The difficulty with this site is that it is greasy in the middle and polar around the rim. The target is an HTH cro/C1-type domain-containing protein from Psychrobacter, and the surface in question combines helix residues (Trp7, Tyr48, Val49, Gly51, Ala52, Leu55, Lys56, Gln59) with loop residues (Asn3, Ile5, Leu46, Gln63, Glu65, Pro66). A binder has to bury the apolar part without leaving the charged and amide groups poorly matched. No one has measured binding here: the structures and the effects of every replacement are all output from a structure prediction model.

Target sequence: MINTINWKAIVRDLLEGRTQLELQEITGVHQGVISDLKSGKPKPHLTYVNGAALLKAHQELCQNEPEEA

The binder is a 76-residue helical miniprotein. In the starting model, its helix 1 laid Leu12, Phe13 and Phe16 over the target's Ile5 and Leu55, while helix 3 added Phe56, Met60, Ile63 and Met64 around Ala52, Tyr48 and Val49. Binder Asp57 formed a salt bridge with target Lys56.

Starting binder: MSEKRLRKILELFKNFYRQMIADPDEPPSVKRKAEEHLRRLENASPKSFSEVMRMFDDTMRDIMREDEREKARAAS

Computed backbone of the complex, before any changes:
């Protein structure tokens, strides 16, 4: 992978103000997927739809700037 | 929103599409859609957060439709 997205950090940010069930309702991403990403599973099976919904929610709800290199 | 932040957000979305293209578990038709939309992001010069998010949302809807077509095809 040339560049990897830190899904654990994204989900952590999203859960700072809401429950997993609330995040499921916002994004349509099933709680099981959210829980797997939160735990940092080595090879999470993440579909495009689920990943896109989480990224969209992160940008809309979390005002944290991506970390600068 | 600064130009630097917009570029970082665009790069994040492009990296997401690159990850999808490299994922062996995604259907080839979904990967082709990801490639198409990656090229659209590379060719675009959005000037606001709203434009970036609209482009991303359009892609998400397009890929959702393709994913539904793949599921219907597999069920038949």
């Amino acid at each position: 992978m040339i560049n990897t997205i830190n899904w654990k950090a994204i989900v952590r940010d999203l859960l700072e103000g809401r429950t997993q069930l609330e995040l499921q309702e916002i994004t349509g991403v099933h709680q099981g997927v959210i829980s797997d990403l939160k735990s940092g599973k080595p090879k999470p099976h993440l579909t495009y739809v689920n990943g896109a919904a989480l990224l969209k929610a992160h940008q809309e709800l979390c005002q944290n700037e991506p970390e600068e290199a | 929103m600064s130009e630097k932040r917009l570029r970082k957000i665009l790069e994040l979305f492009k990296n997401f599409y690159r990850q999808m293209i490299a994922d062996p578990d995604e259907p080839p038709s979904v990967k082709r859609k990801a490639e198409e939309h990656l090229r659209r992001l590379e060719n675009a010069s959005p000037k606001s957060f709203s434009e970036v998010m609209r482009m991303f949302d359009d892609t998400m809807r397009d890929i959702m439709r393709e994913d539904e077509r793949e599921k219907a095809r597999a069920a038949s």

Each round below changed the template, meaning the best design up to that point.

The first round replaced Leu10 to His on helix 1. By the model's reckoning, this variant was a stronger binder than the template, so it became the new one. Neither side chain had a steady contact with the target, so the contacts don't explain the gain. Histidine is more polar than leucine, which may suit a position outside the interface.

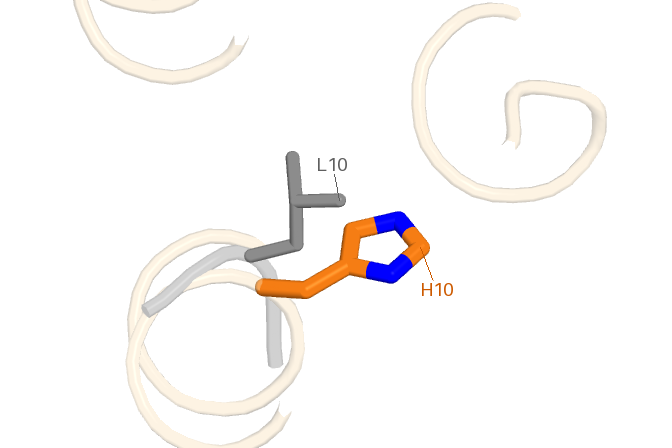
Close-up of Leu10 to His, with the old side chain in gray and the new one in orange; no target residue is near enough to be drawn. Only one of the repeated predictions is pictured each time, with dashes for its possible hydrogen bonds; the text counts only contacts that most of the models share.

Next came Asn15 to Trp, also on helix 1. With this replacement, affinity for the target would probably decrease, and the template stayed. Asn15 had only grazed the target's Asn3 and Ile5, whereas Trp15 packed on Ile5. The whole pose shifted, though: Leu12 lost Ile5 and Leu55, and Phe13 lost Leu55. The bulk of tryptophan probably cost more in the apolar core than it earned at the edge.

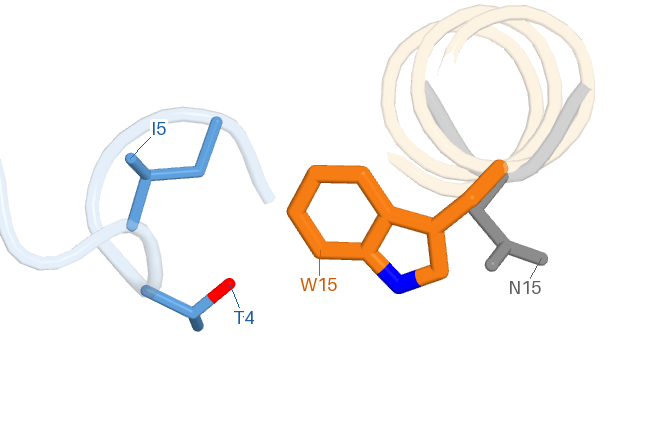
Close-up of Asn15 to Trp, the old binder laid onto the new pose, with target residues Thr4 and Ile5.

The following round paired Arg5 to His with Leu12 to Met. Change: both together; verdict: predicted to be destabilizing for binding, so the template was kept. Arg5 had lain against the target's Gln63 and Glu65, and His5 hardly reached them. Met12 kept Leu12's contacts with Ile5 and Leu55. A weaker positive charge near Glu65 may have mattered, but the pair can't be separated here.

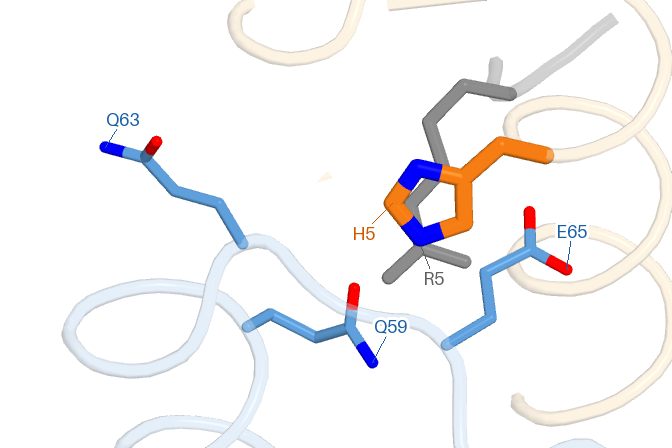
Close-up of Arg5 to His, with target residues Gln59, Gln63 and Glu65.

Arg5 to Asn was then tried alone. By the model's reckoning, the Asn5 variant was a weaker binder than the template, which again stood. The contacts with target Gln63 and Glu65 vanished. Asparagine is shorter and uncharged, so it presumably could not replace what arginine offered beside an acidic residue.

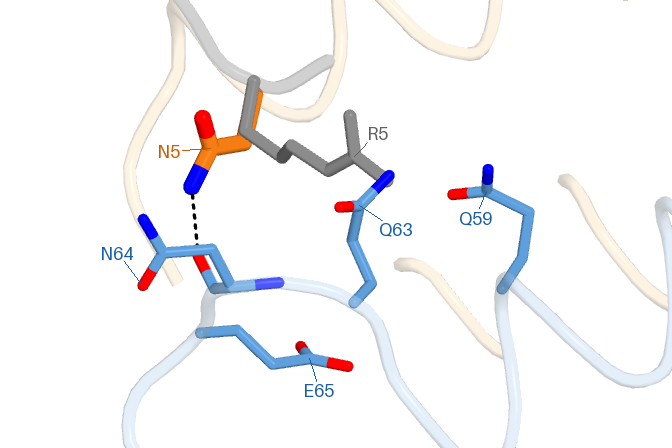
Close-up of Arg5 to Asn, with target residues Gln59, Gln63, Asn64 and Glu65.

The same position came up again, as Arg5 to Lys together with Gln19 to Tyr. In the event of this pair, affinity for the target would probably increase, and both replacements were carried forward. Lys5 kept the packing on Gln63 and Glu65 and added a hydrogen bond to the backbone of Gln63. Tyr19 gave up Gln19's contact with Ile5 for a hydrogen bond to the backbone of target Leu46. Keeping a positive charge near Glu65 plausibly helped, but the credit can't be divided between the two.

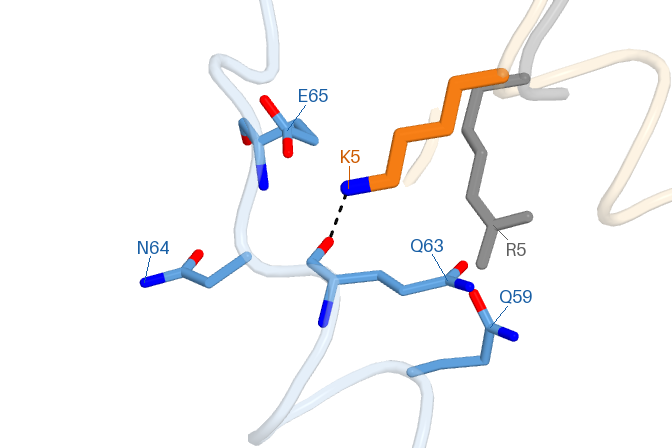
Close-up of Arg5 to Lys, with target residues Gln59, Gln63, Asn64 and Glu65.

Glu26, in the loop after helix 1, was replaced next: Glu26 to Asn. Change: that one residue; verdict: stabilizing for binding, as predicted, and Asn26 joined the template. This is surprising on paper, because Glu26 had packed on target Tyr48 and hydrogen-bonded to its backbone, while Asn26 only grazed it. Binder Met64 did gain packing on Val49, but the contacts don't really account for the improvement.

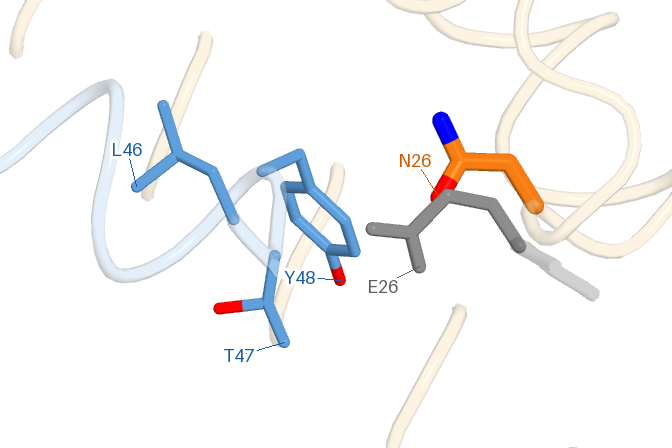
Close-up of Glu26 to Asn, with target residues Leu46, Thr47 and Tyr48.

On helix 3, Asp57 to Glu was combined with Asp67 to Arg. By the model's reckoning, the double variant was a far weaker binder than the template, so neither was kept. Glu57 preserved the salt bridge with target Lys56, and like Asp57 it sat near Glu60, a like charge. Arg67, however, lost Asp67's hydrogen bond to Tyr48, and Met64 came off Tyr48 too. The visible losses lie around position 67, though the pair was never split.

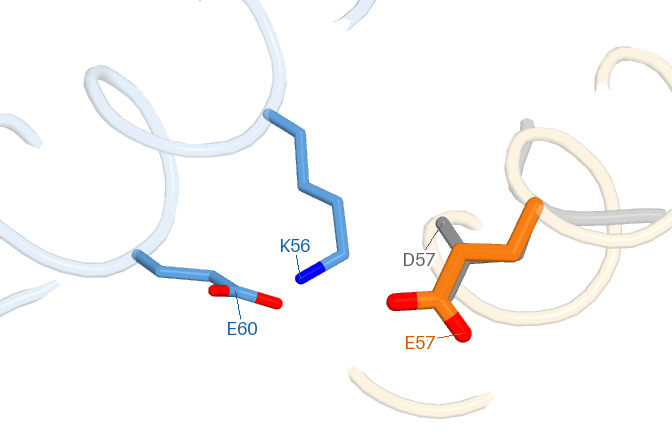
Close-up of Asp57 to Glu, with target residues Lys56 and Glu60.

Then three replacements arrived at once: Glu3 to Arg, Arg7 to Gln and Phe49 to His. With all three, affinity for the target would probably increase, and all were carried forward. Positions 3 and 7 had no steady contact before or after. On helix 3, Phe49 had packed on target Gln59, and His49 hydrogen-bonded to it instead. A polar ring plausibly suits an amide better than a purely apolar one, but the other two changes may have contributed.

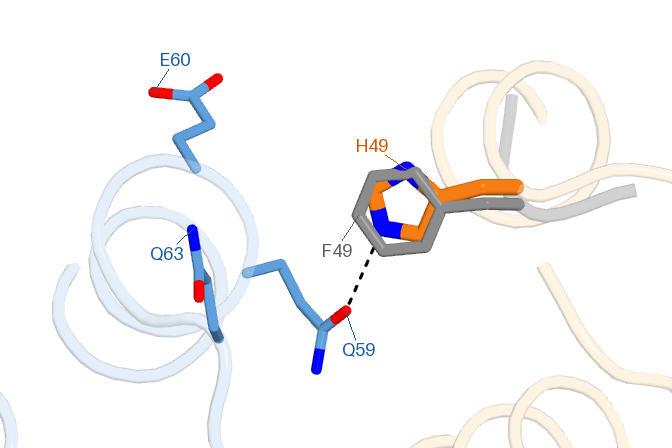
Close-up of Phe49 to His, with target residues Gln59, Glu60 and Gln63.

Helix 1 took three replacements in the next round: Lys5 to Asn, Leu12 to Val and Met20 to Arg. Change: the trio; verdict: strongly destabilizing for binding, by prediction, and the template stayed. In it, Lys5 held Gln63 and Glu65, Leu12 packed on Ile5, Leu55 and Pro66, and Met20 sat on Tyr48. The model could no longer place the new variant reliably, so there are no contacts to compare. Lost charge, lost bulk and a charge placed on an apolar contact could each have contributed.

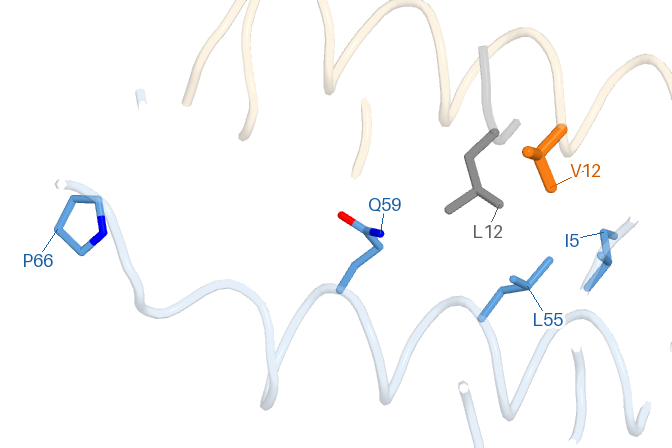
Close-up of Leu12 to Val, with target residues Ile5, Leu55, Gln59 and Pro66.

Another trio followed: Asn15 to Gln, Asp23 to Ser and Phe56 to Val. By the model's reckoning, this variant was a far weaker binder than the template, which was retained. Gln15 packed on target Asn3, and Ser23 lost a marginal touch on Leu46. Phe56 had filled the space against Ala52 and Leu55, whereas Val56 met Lys56 instead. The pose shifted, and Lys5 and Lys8 both lost Glu65. The smaller side chain at 56 is a reasonable suspect, not a proven one.

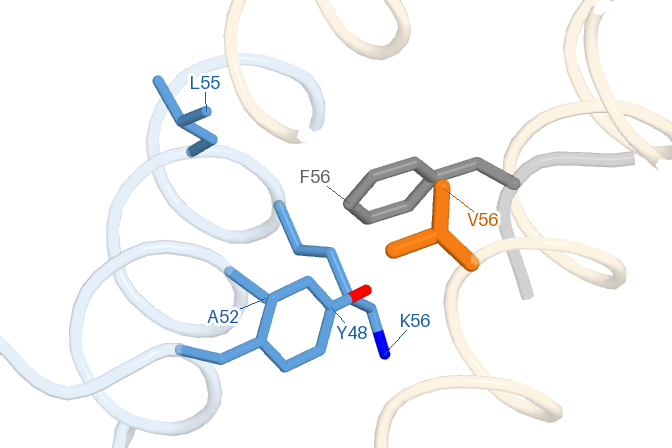
Close-up of Phe56 to Val, with target residues Tyr48, Ala52, Leu55 and Lys56.

Lys8 to Phe, Met20 to Phe and Ile63 to Glu were then tried together. In the event of these three, affinity for the target would probably decrease by a wide margin, so the template was unchanged. Phe8 traded the salt bridge with Glu65 for packing on Pro66. Phe20 packed on Leu46, Thr47 and Tyr48, more than Met20 had. Glu63 lost Ile63's contact with Tyr48, as might be expected of a charge replacing an apolar group. The pose moved as well, so no single change can be blamed.

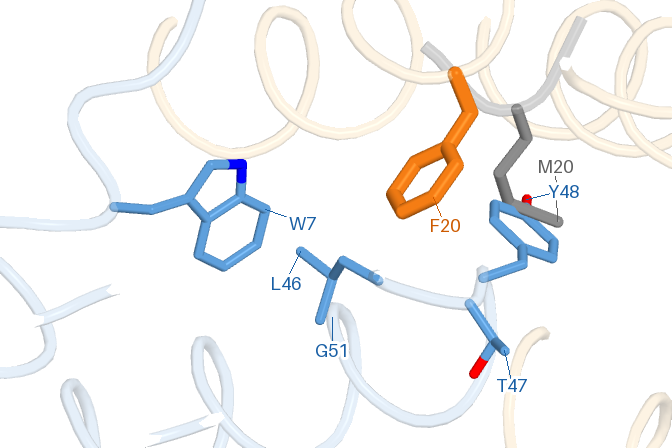
Close-up of Met20 to Phe, with target residues Trp7, Leu46, Thr47, Tyr48 and Gly51.

Phe13 to Ile was a single replacement on helix 1. Change: Phe13 to Ile; verdict: destabilizing for binding, according to the prediction, and Phe13 stayed. Phe13 had packed on target Leu55, and Ile13 made no steady contact. Isoleucine is just as apolar but smaller, so reach is the likelier shortfall. Neighboring contacts from Lys5, Lys8 and Leu12 thinned out too.

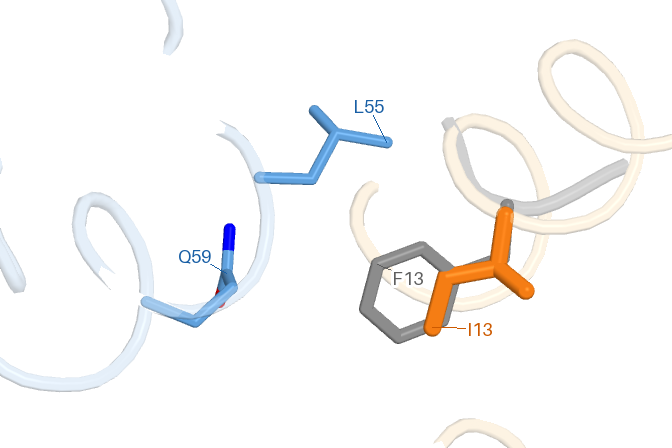
Close-up of Phe13 to Ile, with target residues Leu55 and Gln59.

The next set was Ile9 to Leu, Asn26 to Tyr and Met53 to Val. By the model's reckoning, the triple variant was a far weaker binder than the template, and none was kept. Leu9 still packed on Gln59. Tyr26 gained packing on Thr47 and Tyr48, plus hydrogen bonds to the backbone of Leu46 and Tyr48. Val53 kept Gln59 but lost Lys56, perhaps because it is shorter than methionine. Lys8 also lost Glu65. The new loop contacts evidently didn't rescue the set.

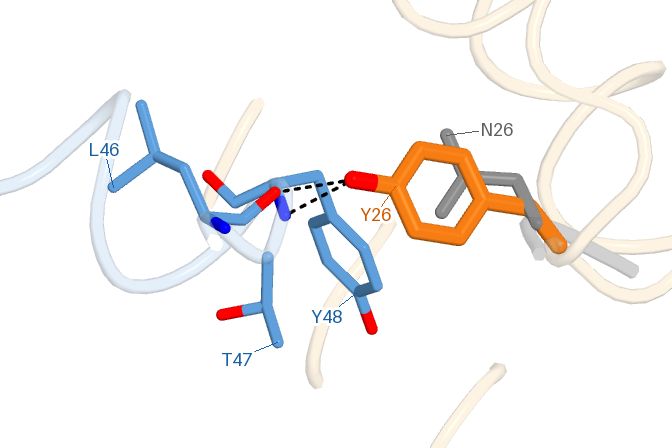
Close-up of Asn26 to Tyr, with target residues Leu46, Thr47 and Tyr48.

Tyr19 to Glu was paired with Ser45 to Glu. With both, affinity for the target would probably stay put, and the template was left as it was. Glu19 swapped the hydrogen bond to Leu46's backbone for others to Ile5's backbone and Trp7, along with packing on Ile5. Position 45 touched nothing either way. One set of polar contacts seemingly stood in for another.

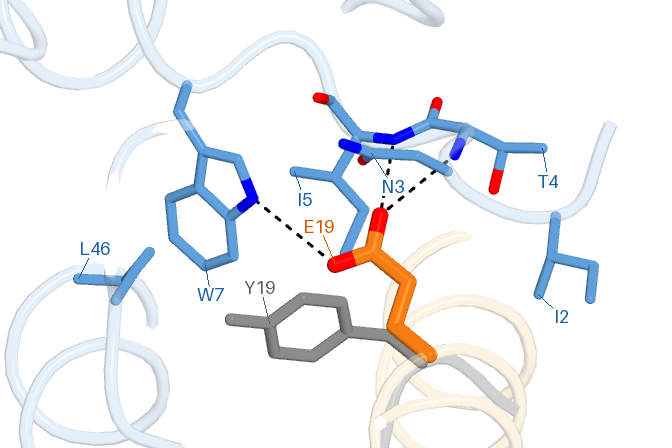
Close-up of Tyr19 to Glu, with target residues Ile2, Asn3, Thr4, Ile5, Trp7 and Leu46.

Position 19 returned as Tyr19 to Gln, alongside Lys8 to Glu. Change: the pair; verdict: neutral for binding, by prediction, with no update to the template. Glu8 lost the salt bridge with target Glu65, as its like charge would suggest, and Gln19 only grazed Ile5 and Trp7. Phe13 and His49 gained packing on Gln59, which may have offset the losses.

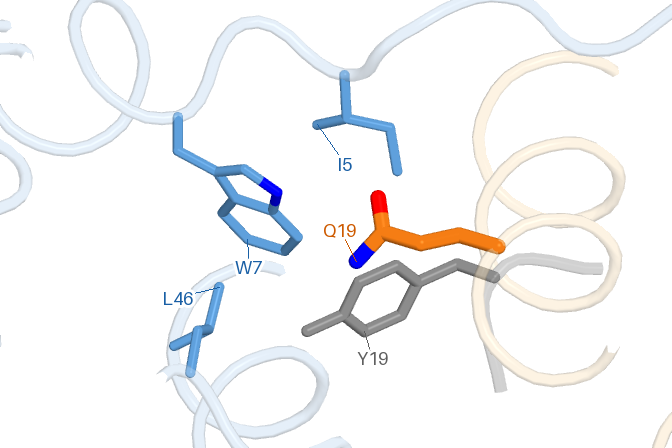
Close-up of Tyr19 to Gln, with target residues Ile5, Trp7 and Leu46.

Lys8 to Gln was joined by Asp67 to Ala. By the model's reckoning, this pair made a weaker binder than the template, which held. Gln8 lost Glu65, and Ala67 lost the hydrogen bond to Tyr48, having no polar group on its side chain to make one. Both losses are plausible causes, and the round can't rank them.

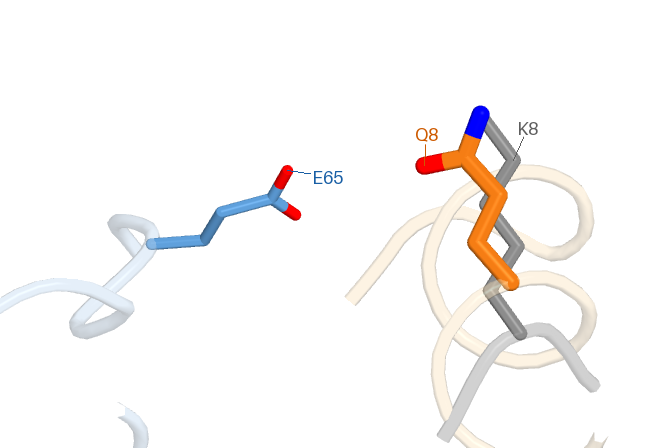
Close-up of Lys8 to Gln, with target residue Glu65.

Phe16 to Asp tested the middle of helix 1 by itself. In the event of this replacement, affinity for the target would probably drop sharply, so Phe16 remained. It had packed on Ile5, Trp7, Tyr48, Gly51, Ala52 and Leu55, and with Asp16 the model found no dependable placement. A small, charged side chain is a poor substitute for a large aromatic one in such apolar surroundings.

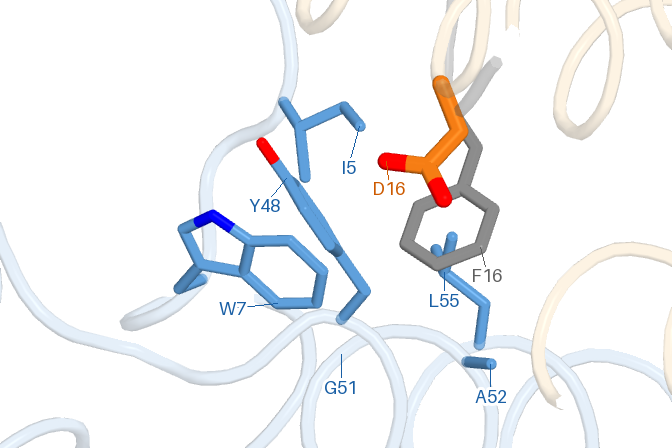
Close-up of Phe16 to Asp, with target residues Ile5, Trp7, Tyr48, Gly51, Ala52 and Leu55.

Finally, Phe56 to His was tried alone on helix 3. Change: Phe56 to His; verdict: strongly destabilizing for binding, as modelled, and the template stood. His56 lost Ala52 and Leu55 entirely, and Lys5 and Lys8 lost their packing on Glu65. Histidine is still aromatic but more polar, which probably fits this apolar spot badly.

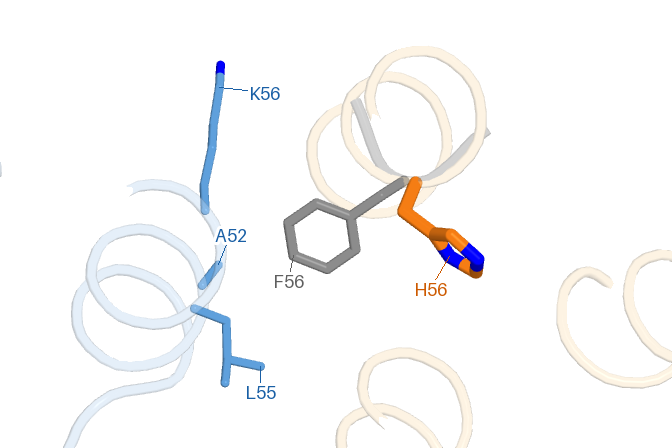
Close-up of Phe56 to His, with target residues Ala52, Leu55 and Lys56.

The best design was therefore the template left by the Glu3, Arg7 and Phe49 round, which also carried His10, Lys5, Tyr19 and Asn26. It was predicted to bind far better than the start, with a confidently modelled interface.

Final binder: MSRKKLQKIHELFKNFYRYMIADPDNPPSVKRKAEEHLRRLENASPKSHSEVMRMFDDTMRDIMREDEREKARAAS

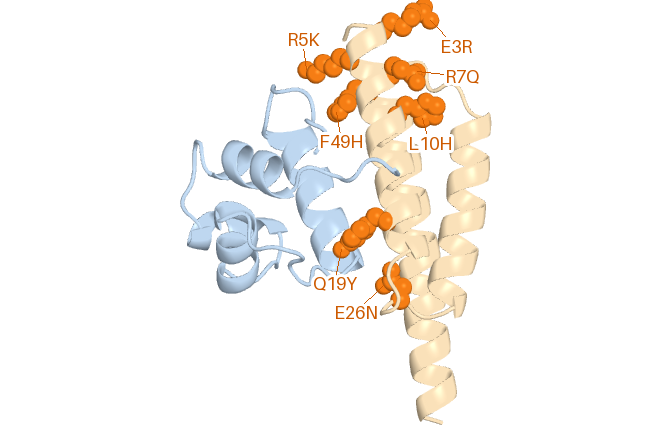
The whole final complex, target in pale blue and binder in pale orange, with side chains that differ from the start as orange spheres.

As for what this target wants, the predictions favor large apolar side chains at the center. Phe16 and Phe56 carry it, and single replacements with Asp and His respectively were strongly unfavorable. Phe13 also wants its size, since Ile fell short. Leu12, Met20, Met53 and Ile63 probably belong to the same apolar set, but they were only changed in company. At the rim, position 5 favors a long, positively charged side chain near target Glu65: Asn alone was worse, and Lys did well alongside Tyr19. Position 8 is less clear, because Glu there came out neutral with Gln19 despite losing the salt bridge. Position 19 seems tolerant, and His49 looks well matched to Gln59, though it arrived with two other changes. Keeping Asp67 near Tyr48 is sensible, as both pairs that removed it did worse. The things to avoid are charge or extra polarity in the apolar core, undersized replacements for phenylalanine, and bulk at position 15 that shifts the pose. The gains at positions 10 and 26 are a reminder that a contact list doesn't explain everything.